Redesigning a minibinder for a ParE-like toxin domain, one step at a time

The target is a ParE-like toxin domain-containing protein from bacteria, and the sequence shown may be only one domain of it. ParE toxins are best known as the toxic half of bacterial toxin–antitoxin pairs. The binder is an 87-residue helical minibinder.

Target sequence: MTSDTTREFRRRLAALSPDVRAYARRAYARWMRDPWHPSLQFKTIHQTLPIYSVRIGLHWRAIGVKRDDMIVWFWIGSHKHYDQKVEQLRRTQ
Starting binder sequence: SEDEELDKEDAEDAADEEDSDLVNPMAGLLRSNYKKMKKSSAKAKKKYYKKGKQILKFMIAQGASPKKIAKAKKLVKRYKKQVKKAQ

This is the structural model for those sequences.
């Protein structure tokens, strides 16, 4: 399984602190070796759409869309913003 | 004919690079799901149409721009036309 990022994702990531960017680099490196590593909490977050999330450090998550054998990461945010986004998605299911 | 108009609209969409996976992955998913629907049986087209509507709801919930939502709604209308044509 491979991945890529959108320009919007990269812009969001660049606006975060250097520590969060380092967390993201470590999470990406681990995901490349083993996407199903327990610390990543790589999972679907929508009942029918191939939308996944992954944990980045203790307090951040990223969201991506899987098509074929590739995930395109389009969002990164704090745990609080992630919970709000997941709740919004739940209402559209 | 309605078939010729749908084929023309589909060809026009294929040329639109704004909706590539790397620019707008949800729009990419909506297009990919539409292409799968066109190849599917009449019964299966209804399931793809339902999935297309779910993708649109997701895009709205994400706060996609009015332009992106308008394009997605136009494509979902073509889903509906494909379902009707197959009946």
């Amino acid at each position: 399984m491979t991945s890529d990022t959108t320009r919007e994702f990269r812009r969001r990531l660049a606006a975060l602190s250097p520590d969060v960017r380092a967390y993201a680099r470590r999470a990406y490196a681990r995901w490349m070796r083993d996407p199903w590593h327990p610390s990543l909490q790589f999972k679907t977050i929508h009942q029918t759409l191939p939308i996944y999330s992954v944990r980045i450090g203790l307090h951040w998550r990223a969201i991506g869309v899987k098509r074929d054998d590739m995930i395109v990461w389009f969002w990164i945010g704090s745990h609080k913003h992630y919970d709000q986004k997941v709740e919004q998605l739940r209402r559209t299911q | 004919s309605e078939d010729e108009e749908l084929d023309k609209e589909d060809a026009e969409d294929a040329a639109d690079e704004e909706d590539s996976d790397l620019v707008n992955p949800m729009a990419g998913l909506l297009r990919s799901n539409y292409k799968k629907m066109k190849k599917s049986s009449a019964k299966a087209k209804k399931k793809y149409y339902k999935k297309g509507k779910q993708i649109l709801k997701f895009m709205i919930a994400q706060g996609a721009s009015p332009k992106k939502i308008a394009k997605a709604k136009k494509l979902v209308k073509r889903y509906k036309k494909q379902v009707k044509k197959a009946q």

The site combines a greasy patch with a charged rim. Strand residues I51, V65, V72 and F74 form the patch with L49, P50 and L89. Around it lie the basic residues R7 and R67 and the acidic residues E8 and D68. In the starting model, binder helix 2 lays P25, M26 and L29 over the patch, and helix 3 adds F58.

Every structure and every effect on binding described here is a computed estimate, and only experiments could confirm it. Each step tests one or two changes on the template, which is the best design so far.

Step 1. The changes are G28Y on helix 2 and Q54Y on helix 3. In the template, the backbone of binder G28 hydrogen-bonds to target R67, and Q54 hydrogen-bonds to target T48. Predicted affinity falls, so the template stays as it is. Y28 still hydrogen-bonds to R67 and also lies against it, while Y54 rests on T48 and L49. The binder shifts, however, and D21 trades its salt bridge with R67 for one with K85. Two bulky rings may be more than this snug surface accommodates, though the pair cannot be separated.

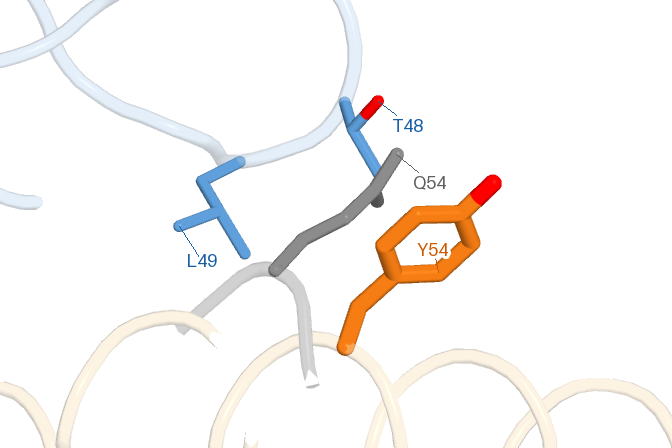
Q54Y, with the old side chain in gray, the new one in orange and target residues T48 and L49 in blue. Only one of the repeated predictions is pictured each time, with dashes for its possible hydrogen bonds; the text counts only contacts that most of the models share.

Step 2. The change is A15N, on helix 1, where A15 makes no lasting contact with the target. Predicted affinity stays about level, and the template is kept. N15 makes no lasting contact either. A small polar side chain that meets nothing on the target probably has little to add or spoil.

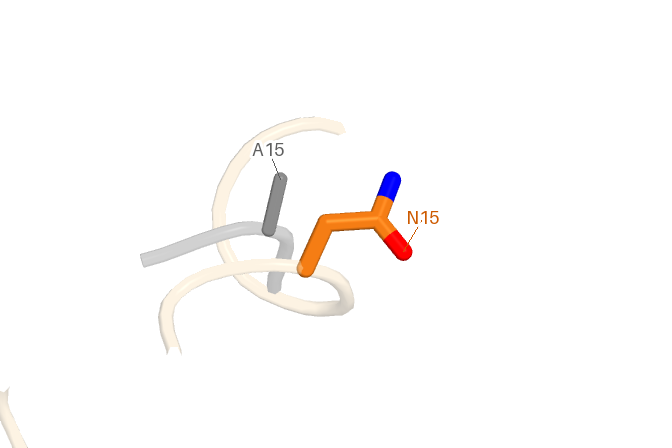
A15N, with no target residue close enough to be drawn.

Step 3. The change is S32D, on helix 2, where S32 sits against target R67. Predicted affinity is essentially unchanged, and the template is kept. D32 does form a salt bridge with R67, but it also lies near target D68, which carries the same negative charge. Elsewhere, P25 loses its contact with F74, and the G28 backbone loses its hydrogen bond to R67. The attraction to R67 is probably offset by these costs.

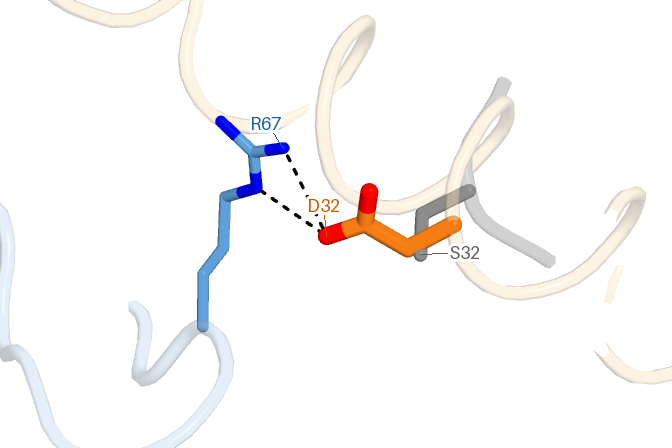
S32D beside target residue R67.

Step 4. The change is M26I, on helix 2. M26 reaches into the greasy patch and touches target I51 and V65. The prediction scarcely moves, and the template is kept. I26 holds on to V65 and exchanges I51 for F74. One nonpolar side chain replaces another on a nonpolar surface, which probably explains the small effect.

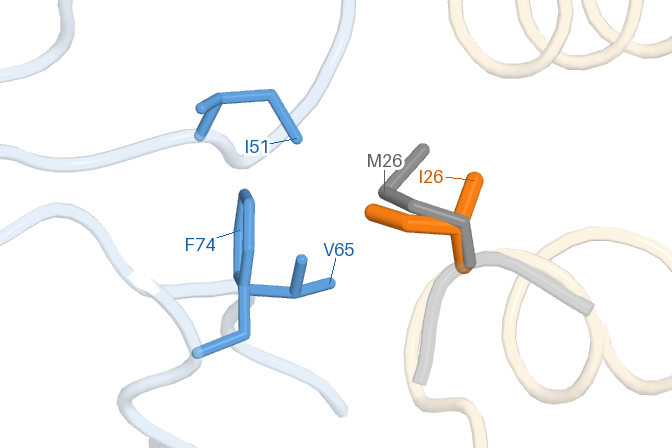
M26I over target residues I51, V65 and F74.

Step 5. The change is L29N, also on helix 2, where L29 covers target P50 and V65. Predicted affinity comes out about even, and the template is kept. The side chain of N29 hydrogen-bonds to the backbone of K66 and lies along R67. The binder also shifts: E17 gains a salt bridge with target R7, while D21 loses its own with R67. New polar contacts seem to make up for the lost greasy ones.

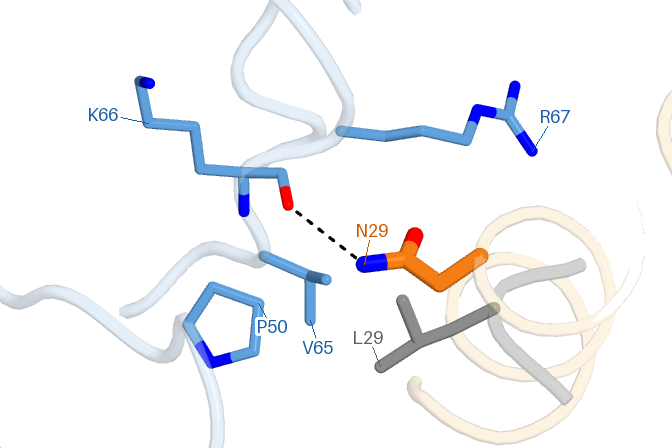
L29N near target residues P50, V65, K66 and R67.

Step 6. The change is L22T, near the start of helix 2, where L22 leans on target D4. Predicted affinity holds steady, and the template is kept. T22 comes only loosely near D4, T5, T6 and V72, and L29 loses its contact with V65. L22 had just one contact here, so shortening it probably gives up little.

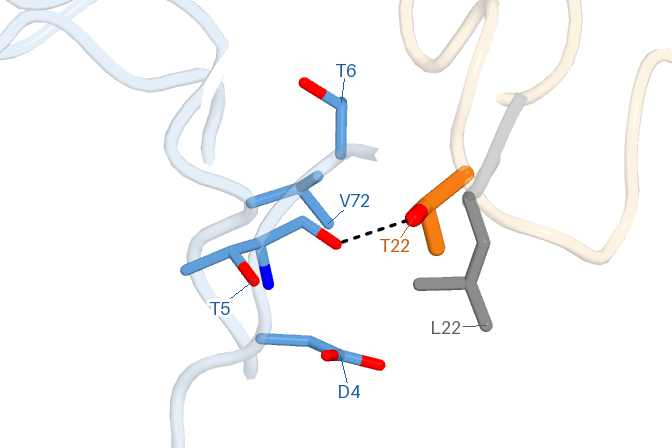
L22T near target residues D4, T5, T6 and V72.

Step 7. The change is E17P, in the loop between helices 1 and 2, where E17 has no lasting contact with the target. No clear difference in predicted affinity appears, and the template is kept. P17 makes no lasting contact either, which fits the flat result.

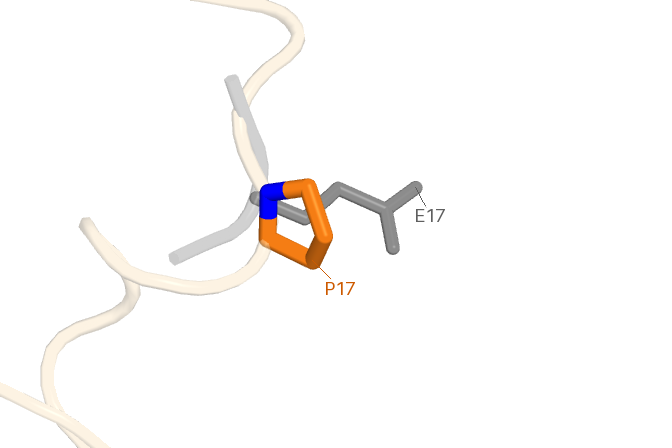
E17P, with no target residue close enough to be drawn.

Step 8. The changes are A27M and M37A, both on helix 2, at positions where neither A27 nor M37 has a lasting contact with the target. Predicted affinity rises by a large margin, and both changes enter the template. M27 and A37 still do not engage the target, so their own contacts cannot explain the gain. What changes is the pose. D10 now pairs with R67, D21 pairs with K85 instead of R67, and the S20 backbone hydrogen-bonds to T6. The benefit may come through this new placement, but nothing shows which change is responsible.

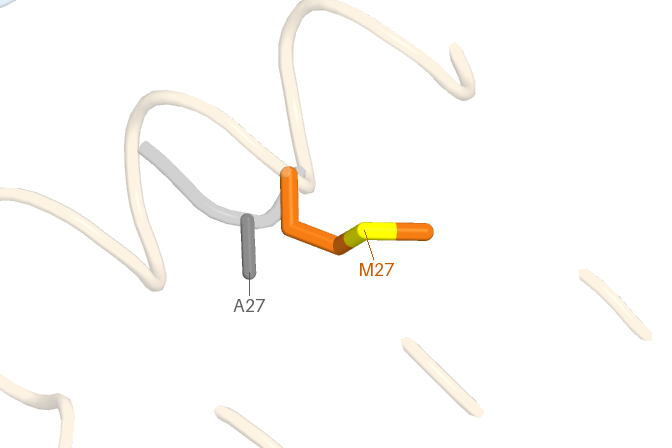
A27M, with no target residue close enough to be drawn.

Step 9. The changes are A15F on helix 1 and I55E on helix 3. In the new template, the A15 backbone hydrogen-bonds to target R7, and I55 lies at the edge of L49. Predicted affinity falls, and the template stays. F15 only grazes R7, and E55 stays at the margin of L49. Hydrogen bonds from K51 and Q54 to T48 disappear, as does the one from the S20 backbone to T6. Losing this polar network probably hurts, but the two changes cannot be judged apart.

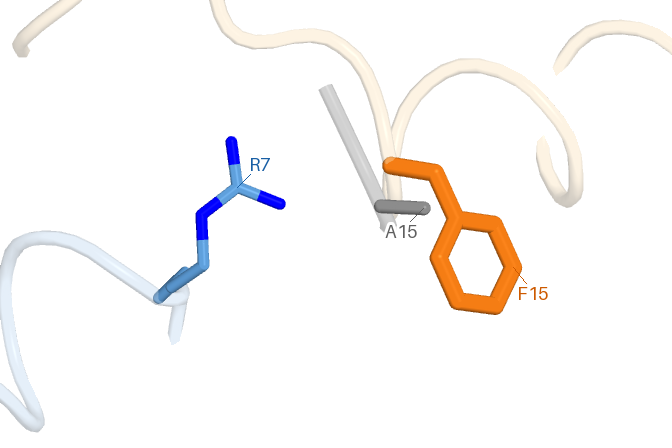
A15F beside target residue R7.

Step 10. The changes are L29H and K36H, both on helix 2. L29 covers target P50, V65 and R67, while K36 forms a salt bridge with target D68. Predicted affinity falls sharply, and the template stays. H29 keeps only P50, and H36 replaces the salt bridge with a hydrogen bond to D68. Less greasy cover and a weaker charge pairing could both contribute, in shares this step cannot settle.

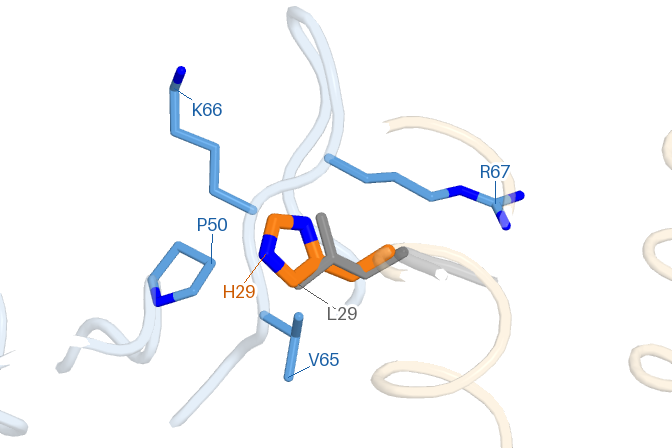
L29H near target residues P50, V65, K66 and R67.

Step 11. The change is D21L, on helix 2. D21 sits against target E8 and forms a salt bridge with target K85. Predicted affinity falls, so the template is unchanged. L21 still touches E8, but it has no charge to offer K85. Q54 also loses its contacts with T48 and L49. The missing negative charge is the likeliest cause.

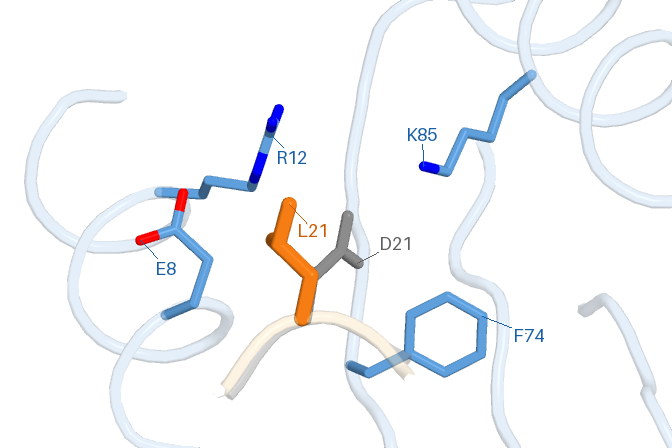
D21L near target residues E8, R12, F74 and K85.

Step 12. The change is D21F, at the same position, so the same contacts with E8 and K85 are at stake. Again predicted affinity falls, and the template stays. F21 actually touches more of the target than D21 did, reaching E8, F74, W75 and K85. That extra contact does not rescue the design, which suggests that charge matters more than bulk here.

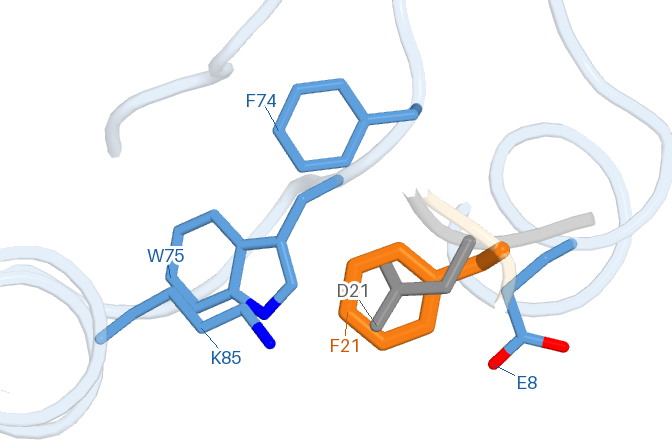
D21F near target residues E8, F74, W75 and K85.

Step 13. The change is A14E, on helix 1, where A14 only brushes target R7. Predicted affinity ends up about where it was, and the template stays. E14 forms a salt bridge with R10, and its side chain hydrogen-bonds to the backbone of R7. Meanwhile, the S20 backbone loses T6, and P25 loses both T6 and V72. The new charged contacts are probably paid for by those losses.

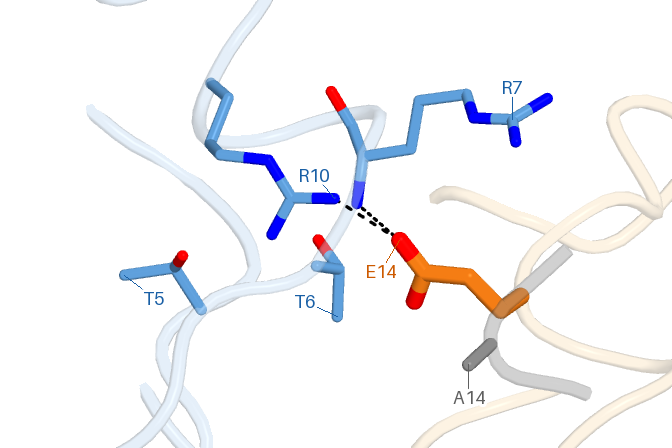
A14E near target residues T5, T6, R7 and R10.

Step 14. The changes are M26R on helix 2 and F58Y on helix 3. M26 rests on target L49 and V65, and F58 covers L49, I51 and L89. Predicted affinity falls steeply, and the template stays. The model no longer settles on a trustworthy placement, so there are no new contacts to read. Putting a charged arginine over a greasy patch is a plausible cause, but F58Y was not tested alone.

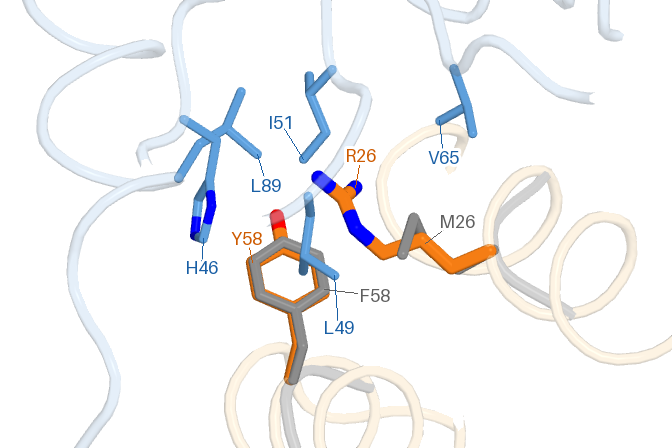
M26R and F58Y, laid onto the earlier design's pose, near target residues H46, L49, I51, V65 and L89.

Step 15. The change is E17P, now on the improved template, where E17 lies at the fringe of target R7. Predicted affinity is again nearly the same, and the template stays. P17 remains at that fringe. D21 picks up a contact with F74, and the S20 backbone loses its hydrogen bond to T6. E17 had little hold on R7 in this pose, so there was probably little to lose.

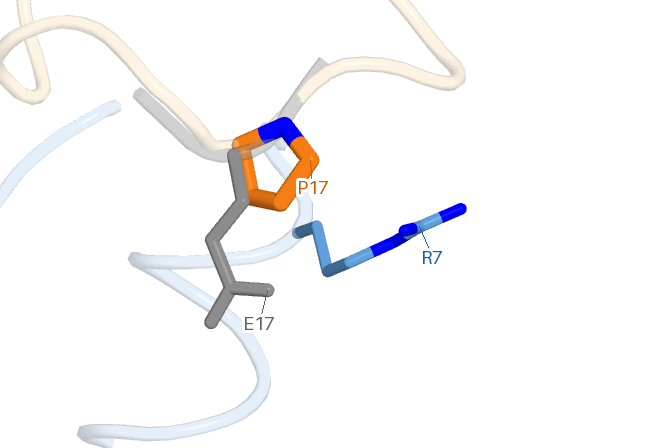
E17P beside target residue R7.

Step 16. The change is P25V, on helix 2, where P25 touches target T6, V65 and V72. Predicted affinity rises, and V25 joins the template. V25 keeps V65 and V72 but gives up T6, which D21 now contacts and hydrogen-bonds. The D16 backbone gains a hydrogen bond to R7, while the salt bridges from D10 to R67 and from D21 to K85 are lost. Valine probably helps by keeping the greasy contact while the polar contacts rearrange around it.

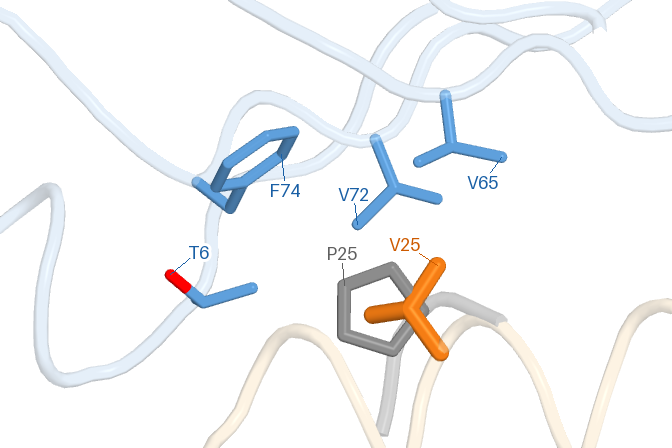
P25V near target residues T6, V65, V72 and F74.

The best design overall is therefore the starting binder with A27M, M37A and P25V, and its predicted affinity is far above the start.

Final binder sequence: SEDEELDKEDAEDAADEEDSDLVNVMMGLLRSNYKKAKKSSAKAKKKYYKKGKQILKFMIAQGASPKKIAKAKKLVKRYKKQVKKAQ

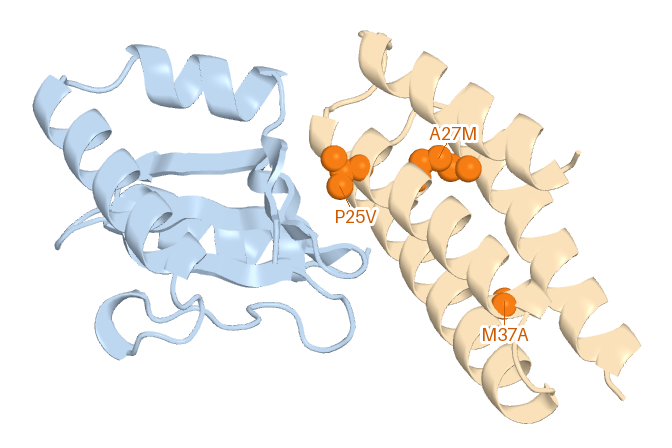
The whole final complex, with the target in pale blue, the binder in pale orange and the side chains that differ from the start as orange spheres.

What does this target want from a binder? The predictions favor a nonpolar center. V25, M26, L29 and F58 cover L49, P50, I51, V65, V72 and L89. Position 25 does better with valine than with proline, and position 26 accepts isoleucine. Arginine at 26 is best avoided, though it was tested only alongside F58Y. Position 29 is less clear: asparagine was tolerated in the starting pose, while histidine appeared only in a poor pair with K36H.

Around that center, the predictions favor matched charge. D21 is the clearest case, since both leucine and phenylalanine lower predicted affinity; in the final model it pairs with R7. K36 pairs with D68 and is probably worth keeping basic, although its only test was shared. Acids at 14 and 32 find basic partners without a net gain, so a new salt bridge is no guarantee of improvement.

Position 17 tolerates proline in both poses tested, and position 22 tolerates threonine. Bulky aromatics at 15, 28 and 54 are doubtful, having appeared only in losing pairs. Finally, the large gain with A27M and M37A came from positions that do not touch the target, so residues behind the interface deserve attention too, even when the contacts cannot say why.